# Minibinder design against a Paenibacillus putative pterin-4-alpha-carbinolamine dehydratase

Target sequence: MAAANKLSYDQVAVKLAGLNGWNLRDERTIEKTYECRDFKTAIDFVRRVADVAESLKHHPFIKVDDRRVTMQLSTHDAGGLTDLDFTSAVQYDGVLPVA

Starting binder: SEAEKWAALRKLSAIANKAHMILVRALWRIPPDDKEDLAEVKRLMRKLKKAFADPDPKVARRKSKKVLRQVKKLKKRVKAKRKANGLEDDDDWD

Backbone model:
Amino acid sequence: MAAANKLSYDQVAVKLAGLNGWNLRDERTIEKTYECRDFKTAIDFVRRVADVAESLKHHPFIKVDDRRVTMQLSTHDAGGLTDLDFTSAVQYDGVLPVA
Amino acid sequence: SEAEKWAALRKLSAIANKAHMILVRALWRIPPDDKEDLAEVKRLMRKLKKAFADPDPKVARRKSKKVLRQVKKLKKRVKAKRKANGLEDDDDWD
């Protein structure tokens, strides 16, 4: 298992610009709210995200509000954002290809 | 300072995120046969991504705010079309 390296400001700025709809909540956390078609689709999306999170061994904070799913990513052990947070964000976007 | 850089990036991403969320919500409210408005959503999403990626943070913020204004105009047009067709939007879009 490779040690997670905290990304610099410049690295975060570049990686965040490569994503759609992810917000820098603070210097340790990125966040996105997905809008699904309905509540059942939102729950199905969360189940698929859980599969990705288990394979990456990296789990987001997840909030479900009806058809909206909010995810936050951070690497606590690194004290901030790492490549794994951004890899996770890309893969979660791939689960729900609309926005 | 380092803290000021992070605060500026956070504010920039918040502007971009607000614009992005309006565009995503517009996609759910534009009928499939309104190809012009659907194309405008896609155009604005591309413009937003380019604006956010500007290497000068002050320029990125200015461009992102300009896109947000255009996105808000699109939102108003979509809402007006929906009202004319007897549909009403709820608070999730306001």
């Amino acid at each position: 298992m490779a040690a997670a390296n905290k990304l610099s400001y410049d690295q975060v700025a570049v990686k965040l610009a490569g994503l759609n709809g992810w917000n820098l909540r603070d210097e340790r956390t990125i966040e996105k709210t997905y809008e699904c078609r309905d509540f059942k689709t939102a729950i199905d999306f969360v189940r698929r995200v859980a599969d990705v999170a288990e394979s990456l061994k990296h789990h987001p904070f997840i909030k479900v509000d009806d058809r909206r799913v909010t995810m936050q990513l951070s690497t606590h052990d690194a004290g901030g954002l790492t490549d794994l947070d951004f890899t996770s964000a890309v893969q979660y976007d791939g689960v729900l290809p609309v926005a | 300072s380092e803290a000021e850089k992070w605060a500026a990036l956070r504010k920039l991403s918040a502007i971009a995120n607000k614009a992005h969320m309006i565009l995503v919500r517009a996609l759910w409210r534009i009928p499939p046969d309104d190809k012009e408005d659907l194309a405008e959503v896609k155009r604005l999403m591309r413009k937003l991504k380019k604006a956010f990626a500007d290497p000068d943070p002050k320029v990125a913020r200015r461009k992102s705010k300009k896109v947000l204004r255009q996105v808000k105009k699109l939102k108003k047009r979509v809402k007006a079309k929906r009202k004319a067709n007897g549909l009403e939007d709820d608070d999730d879009w306001d």

All structures and binding outcomes here were estimated by computation, and none has been measured.

## The binder's first helix and its neighbours

Round 1. Ser13Asn/His20Tyr in the binder was predicted to give poorer binding than the starting sequence, which remained the working design. Ser13 had hydrogen-bonded to target Asn23 and the backbone of target Leu24. Asn13 kept the latter bond, traded the former for one to the target's Trp22 backbone, and reached target Leu16. Tyr20, like the histidine, lay against target Asn20 and Gly21. Neither mutation could be blamed alone.

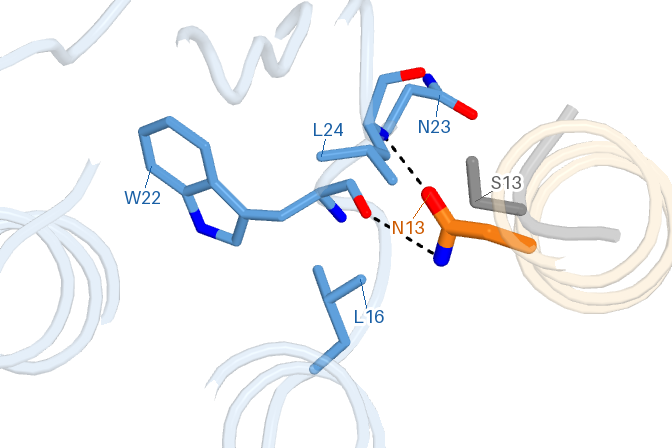
Ser13Asn, with the old side chain gray, the new one orange, and target Leu16, Trp22, Asn23 and Leu24 blue. In every panel, a dashed line is a polar contact in that particular model; the discussion ignores those that don't recur across predictions.

Round 2. With Glu2Arg/Trp6Gln, the binder ranked far below the working design in predicted binding, and it could not be placed reliably on the target. Glu2 had only grazed target Tyr9, whereas Trp6 had nestled among target Tyr9, Val12, Leu24 and Glu27. Losing that large ring from a mostly hydrophobic patch seemed the likelier cause, though it was not tested separately.

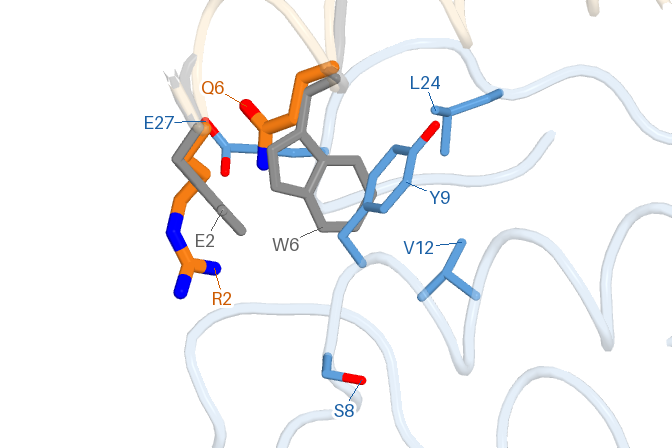
Glu2Arg/Trp6Gln laid onto the earlier design's pose, beside target Tyr9, Val12, Leu24 and Glu27.

Round 3. His20Leu was flagged for a possible loss of predicted affinity. Leucine still touched target Asn20 and Gly21, and binder Asn17 gained a hydrogen bond to the Gly21 backbone. The contacts did not explain the decline, although this polar loop may suit a branched hydrocarbon poorly.

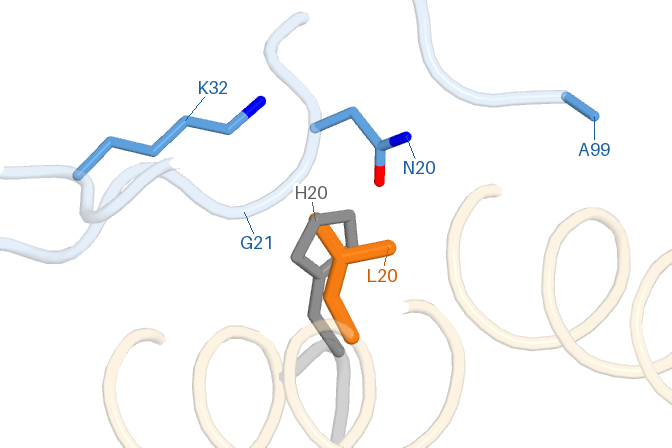
His20Leu beside target Asn20, Gly21, Lys32 and Ala99.

Round 4. Lys5Arg/Phe52Ile left the binder much weaker in the predictions. Arg5 stayed against target Tyr9, adding a backbone hydrogen bond to it and a salt bridge to target Asp10. On the second helix, Ile52 kept target Ala17 but lost the phenylalanine's contact with target Leu16, while binder Arg10 came away from target Arg25. The lost packing may have outweighed the new polar bonds.

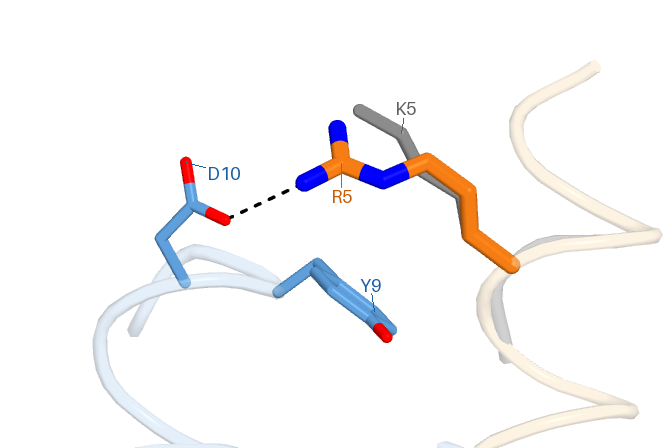
Lys5Arg beside target Tyr9 and Asp10.

Round 5. Relative to the working design, Ala53Gly was predicted to bind about the same, and it was not kept. Both residues only brushed target Ala17. Hydrogen bonds from binder Ser13 and the Ala14 backbone to target Asn23 disappeared, suggesting that they contributed little.

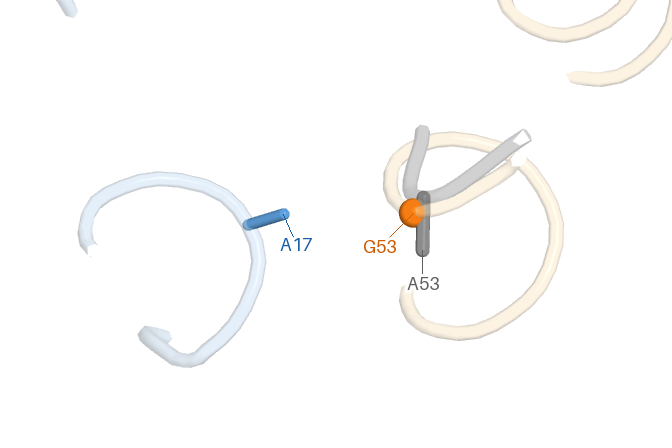
Ala53Gly beside target Ala17.

## Facing the target's strands and the Gly21 loop

Round 6. Arg10Tyr in the binder gave far poorer computed binding than the working design. Tyrosine rested on target Leu24 and Arg25, as arginine had. The same hydrogen bonds to target Asn23 vanished as in round 5, where their loss was tolerated, so the contacts offered no clear explanation.

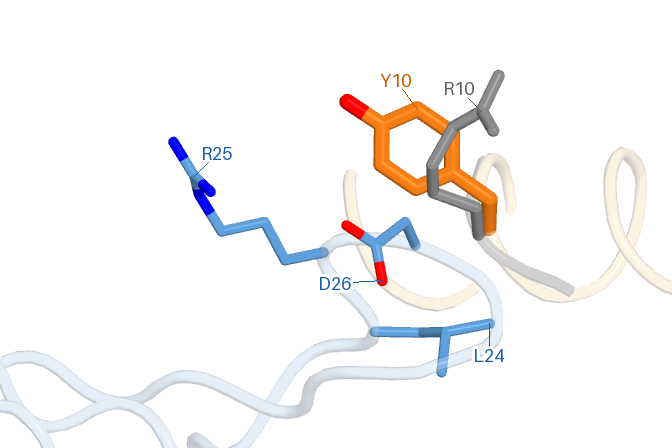
Arg10Tyr beside target Leu24, Arg25 and Asp26.

Round 7. With Asn17Ser, the binder ranked above the working design in predicted binding, and the mutation was carried forward. Serine retained the contact with target Asn23 and added a hydrogen bond to the backbone of target Gly21. Binder Lys49 gained a bond to the backbone of target Gly18, while binder Ser13 and Ala14 lost theirs to Asn23. The shorter side chain may have let the helix settle more comfortably against the loop.

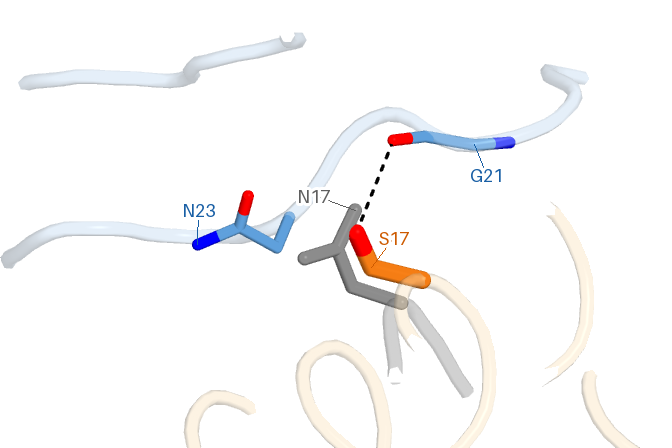
Asn17Ser beside target Gly21 and Asn23.

Round 8. Arg25Lys in the binder was flagged as probably neutral for predicted affinity and was not adopted. Lysine still touched target Glu35 but lost the salt bridge, and it remained near the like-charged target Arg68. That bridge appeared to be worth little, as is common for charge pairs exposed to water.

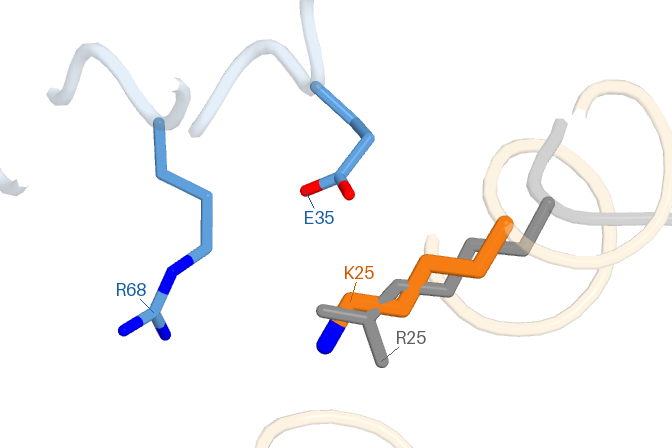
Binder Arg25Lys beside target Glu35 and Arg68.

Round 9. Arg10Asn left the binder weaker in the predictions. Packing against target Leu24 and Arg25 gave way to hydrogen bonds with their backbones. Such bonds must repay the cost of displacing water, and here they may not have made up for arginine's reach or charge.

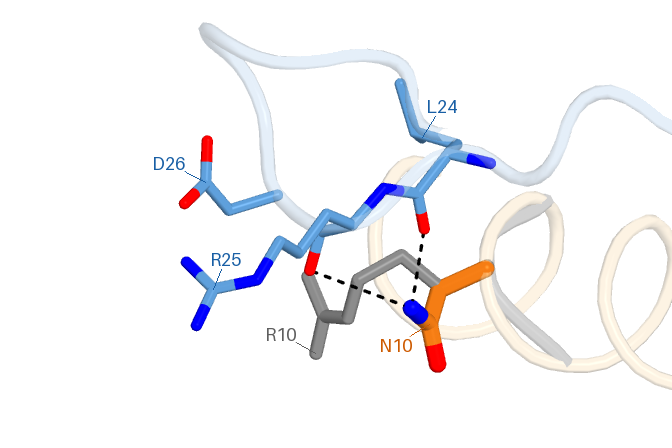
Arg10Asn beside target Leu24, Arg25 and Asp26.

## Around target Ala17, Gly18 and Glu35

Round 10. Relative to the working design, Lys49Ala was expected to bind about equally well, and lysine was retained. Alanine gave up the hydrogen bond to the backbone of target Gly18 and only skimmed target Asn20. That bond was therefore unlikely to explain the gain in round 7.

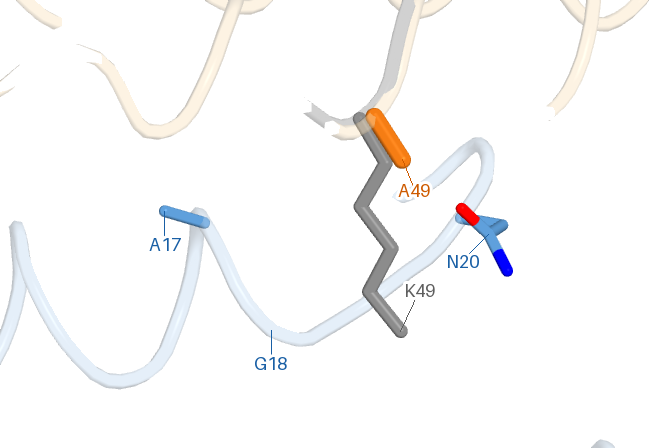
Lys49Ala beside target Ala17, Gly18 and Asn20.

Round 11. Val24Phe/Ala53Tyr in the binder gave poorer modelled binding than the working design. Phe24 reached target Glu35, where valine had made no lasting contact, and Tyr53 pressed against target Ala17, which alanine had only brushed. Binder Arg29 gained a salt bridge to Glu35, and the hydrogen bonds to target Asn23 returned. These additions did not explain the decline, though the extra bulk may have strained the fit.

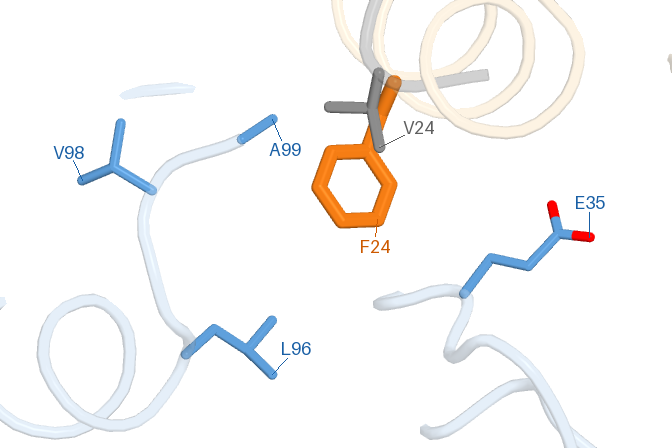
Val24Phe beside target Glu35, Leu96, Val98 and Ala99.

Round 12. With His20Ser/Ala53Trp, predicted binding fell far below that of the working design. Serine scarcely reached target Asn20 and Gly21, which histidine had covered. Trp53 leaned on target Ala17, the bonds to target Asn23 returned, and binder Lys49 lost its bond to target Gly18. Uncovering the loop, crowding at position 53, or both could have been responsible.

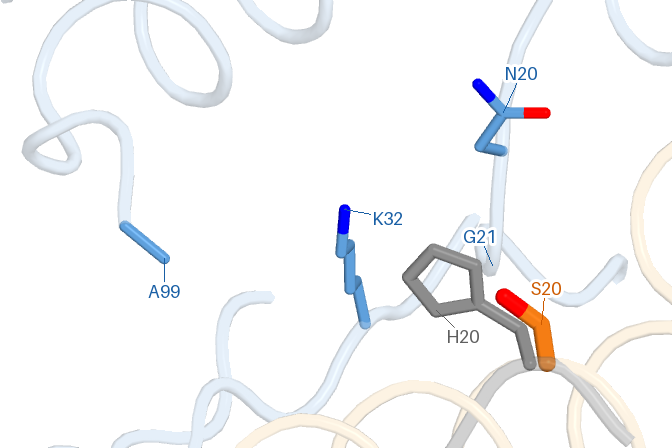
His20Ser beside target Asn20, Gly21, Lys32 and Ala99.

## Along the binding face of the first helix

Round 13. Leu9Gln was flagged for a large predicted loss of affinity. Leucine had sat among target Tyr9, Ala13, Leu16 and Leu24, and glutamine kept all but Leu16. Elsewhere, binder Ala14 and Trp28 gained hydrogen bonds and binder Lys49 lost its own. Burying a polar amide in this hydrophobic patch was probably costly.

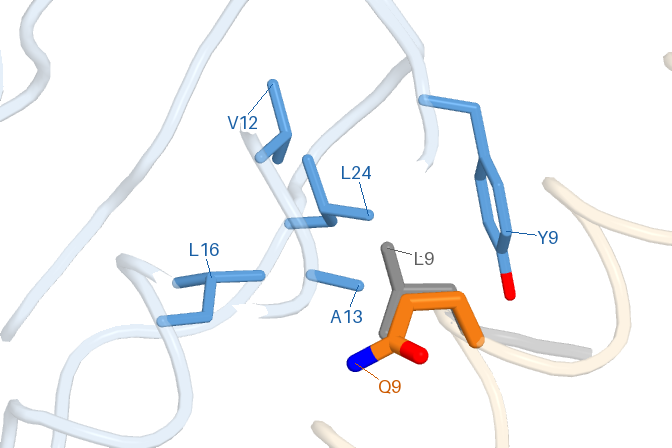
Leu9Gln among target Tyr9, Val12, Ala13, Leu16 and Leu24.

Round 14. Arg10Tyr, now on the Ser17 background, left the binder weaker by prediction. Tyrosine again preserved the packing against target Leu24 and Arg25, and no other contacts changed. Both tyrosine and asparagine removed a positive charge near target Asp26, a possible common cause, although no salt bridge had been modelled there.

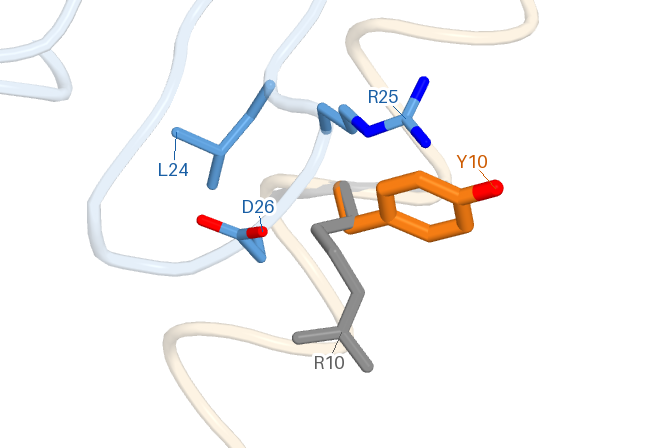
Arg10Tyr with target Leu24, Arg25 and Asp26.

Round 15. Relative to the working design, His20Tyr/Trp28Leu was predicted to bind better, and both mutations were carried forward. Tyr20 kept the histidine's contacts with target Asn20 and Gly21. Trp28 had lain against target Cys36 and Arg37, whereas Leu28 rested on target Glu35. A broader ring may have covered the glycine backbone better, or the smaller leucine may have eased the fit. Neither was tested alone, and His20Tyr had also been part of the poorer variant in round 1.

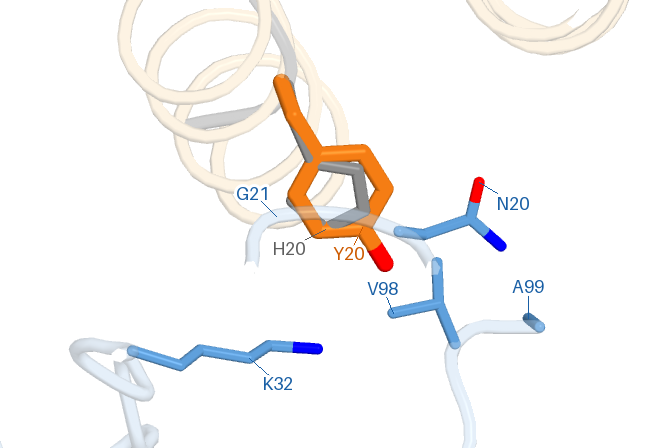
His20Tyr beside target Asn20, Gly21, Lys32, Val98 and Ala99.

Round 16. Glu2Arg/Ser13Phe in the binder gave far poorer predicted binding, with no dependable arrangement of the complex. Ser13 had fitted against target Asn23 while bonding to the backbone of target Leu24. Phenylalanine lacks the hydroxyl and was probably too large for that space. Glu2 had made only glancing contact with target Tyr9, but Glu2Arg was also present in round 2 and could not be ruled out.

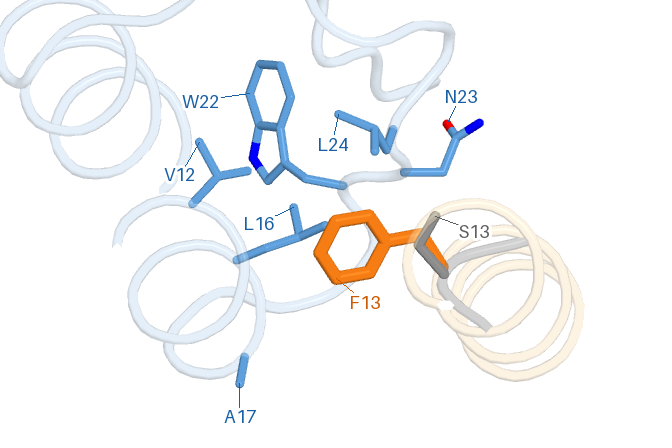
Ser13Phe laid onto the earlier design's pose, near target Leu16, Trp22, Asn23 and Leu24.

Round 17. With Leu9Met/Tyr20Asn, the binder ranked far below the working design in computed binding. Methionine kept the leucine's contacts and added target Val12, while the new asparagine held target Gly21 but lost target Asn20. Binder Lys5, Ser13 and Ala14 gained hydrogen bonds, and binder Lys49 lost its own. Reduced loop coverage or methionine's greater flexibility may have been costly, but their effects could not be separated.

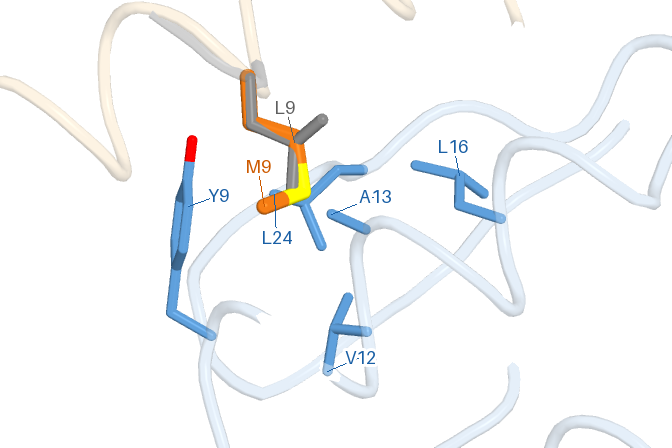
Leu9Met among target Tyr9, Val12, Ala13, Leu16 and Leu24.

## The whole interface

The best design carried Asn17Ser/His20Tyr/Trp28Leu. It was predicted to bind far better than the start, and its interface was modelled with confidence.

Final binder: SEAEKWAALRKLSAIASKAYMILVRALLRIPPDDKEDLAEVKRLMRKLKKAFADPDPKVARRKSKKVLRQVKKLKKRVKAKRKANGLEDDDDWD

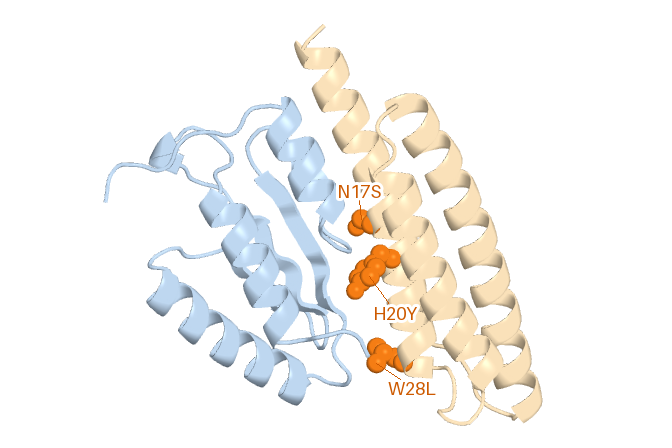
The final complex, with the target pale blue, the binder pale orange, and the Asn17Ser/His20Tyr/Trp28Leu side chains as orange spheres.

The predictions favored hydrophobic binder residues over the target's Tyr9, Val12, Ala13, Leu16, Ala17 and Leu24 patch. The case was clearest for binder Leu9, since Trp6 and Phe52 were changed only in paired mutations. Along the target's Gly21 to Leu24 stretch, they favored small residues able to hydrogen-bond to the backbone: serine at binder position 17 and, less certainly, at 13. Arginine was preferred at binder position 10. A ring with a polar group seemed to suit position 20, with tyrosine doing best when paired with leucine at 28.

The predictions argued against a polar residue at binder position 9 and against replacing binder Arg10. Paired mutations also cautioned against shrinking positions 6, 20 and 52 or placing bulky aromatics at 13, 24 and 53. The salt bridge from binder Arg25 and the hydrogen bond from binder Lys49 appeared dispensable, and added contacts alone were a poor guide to predicted affinity.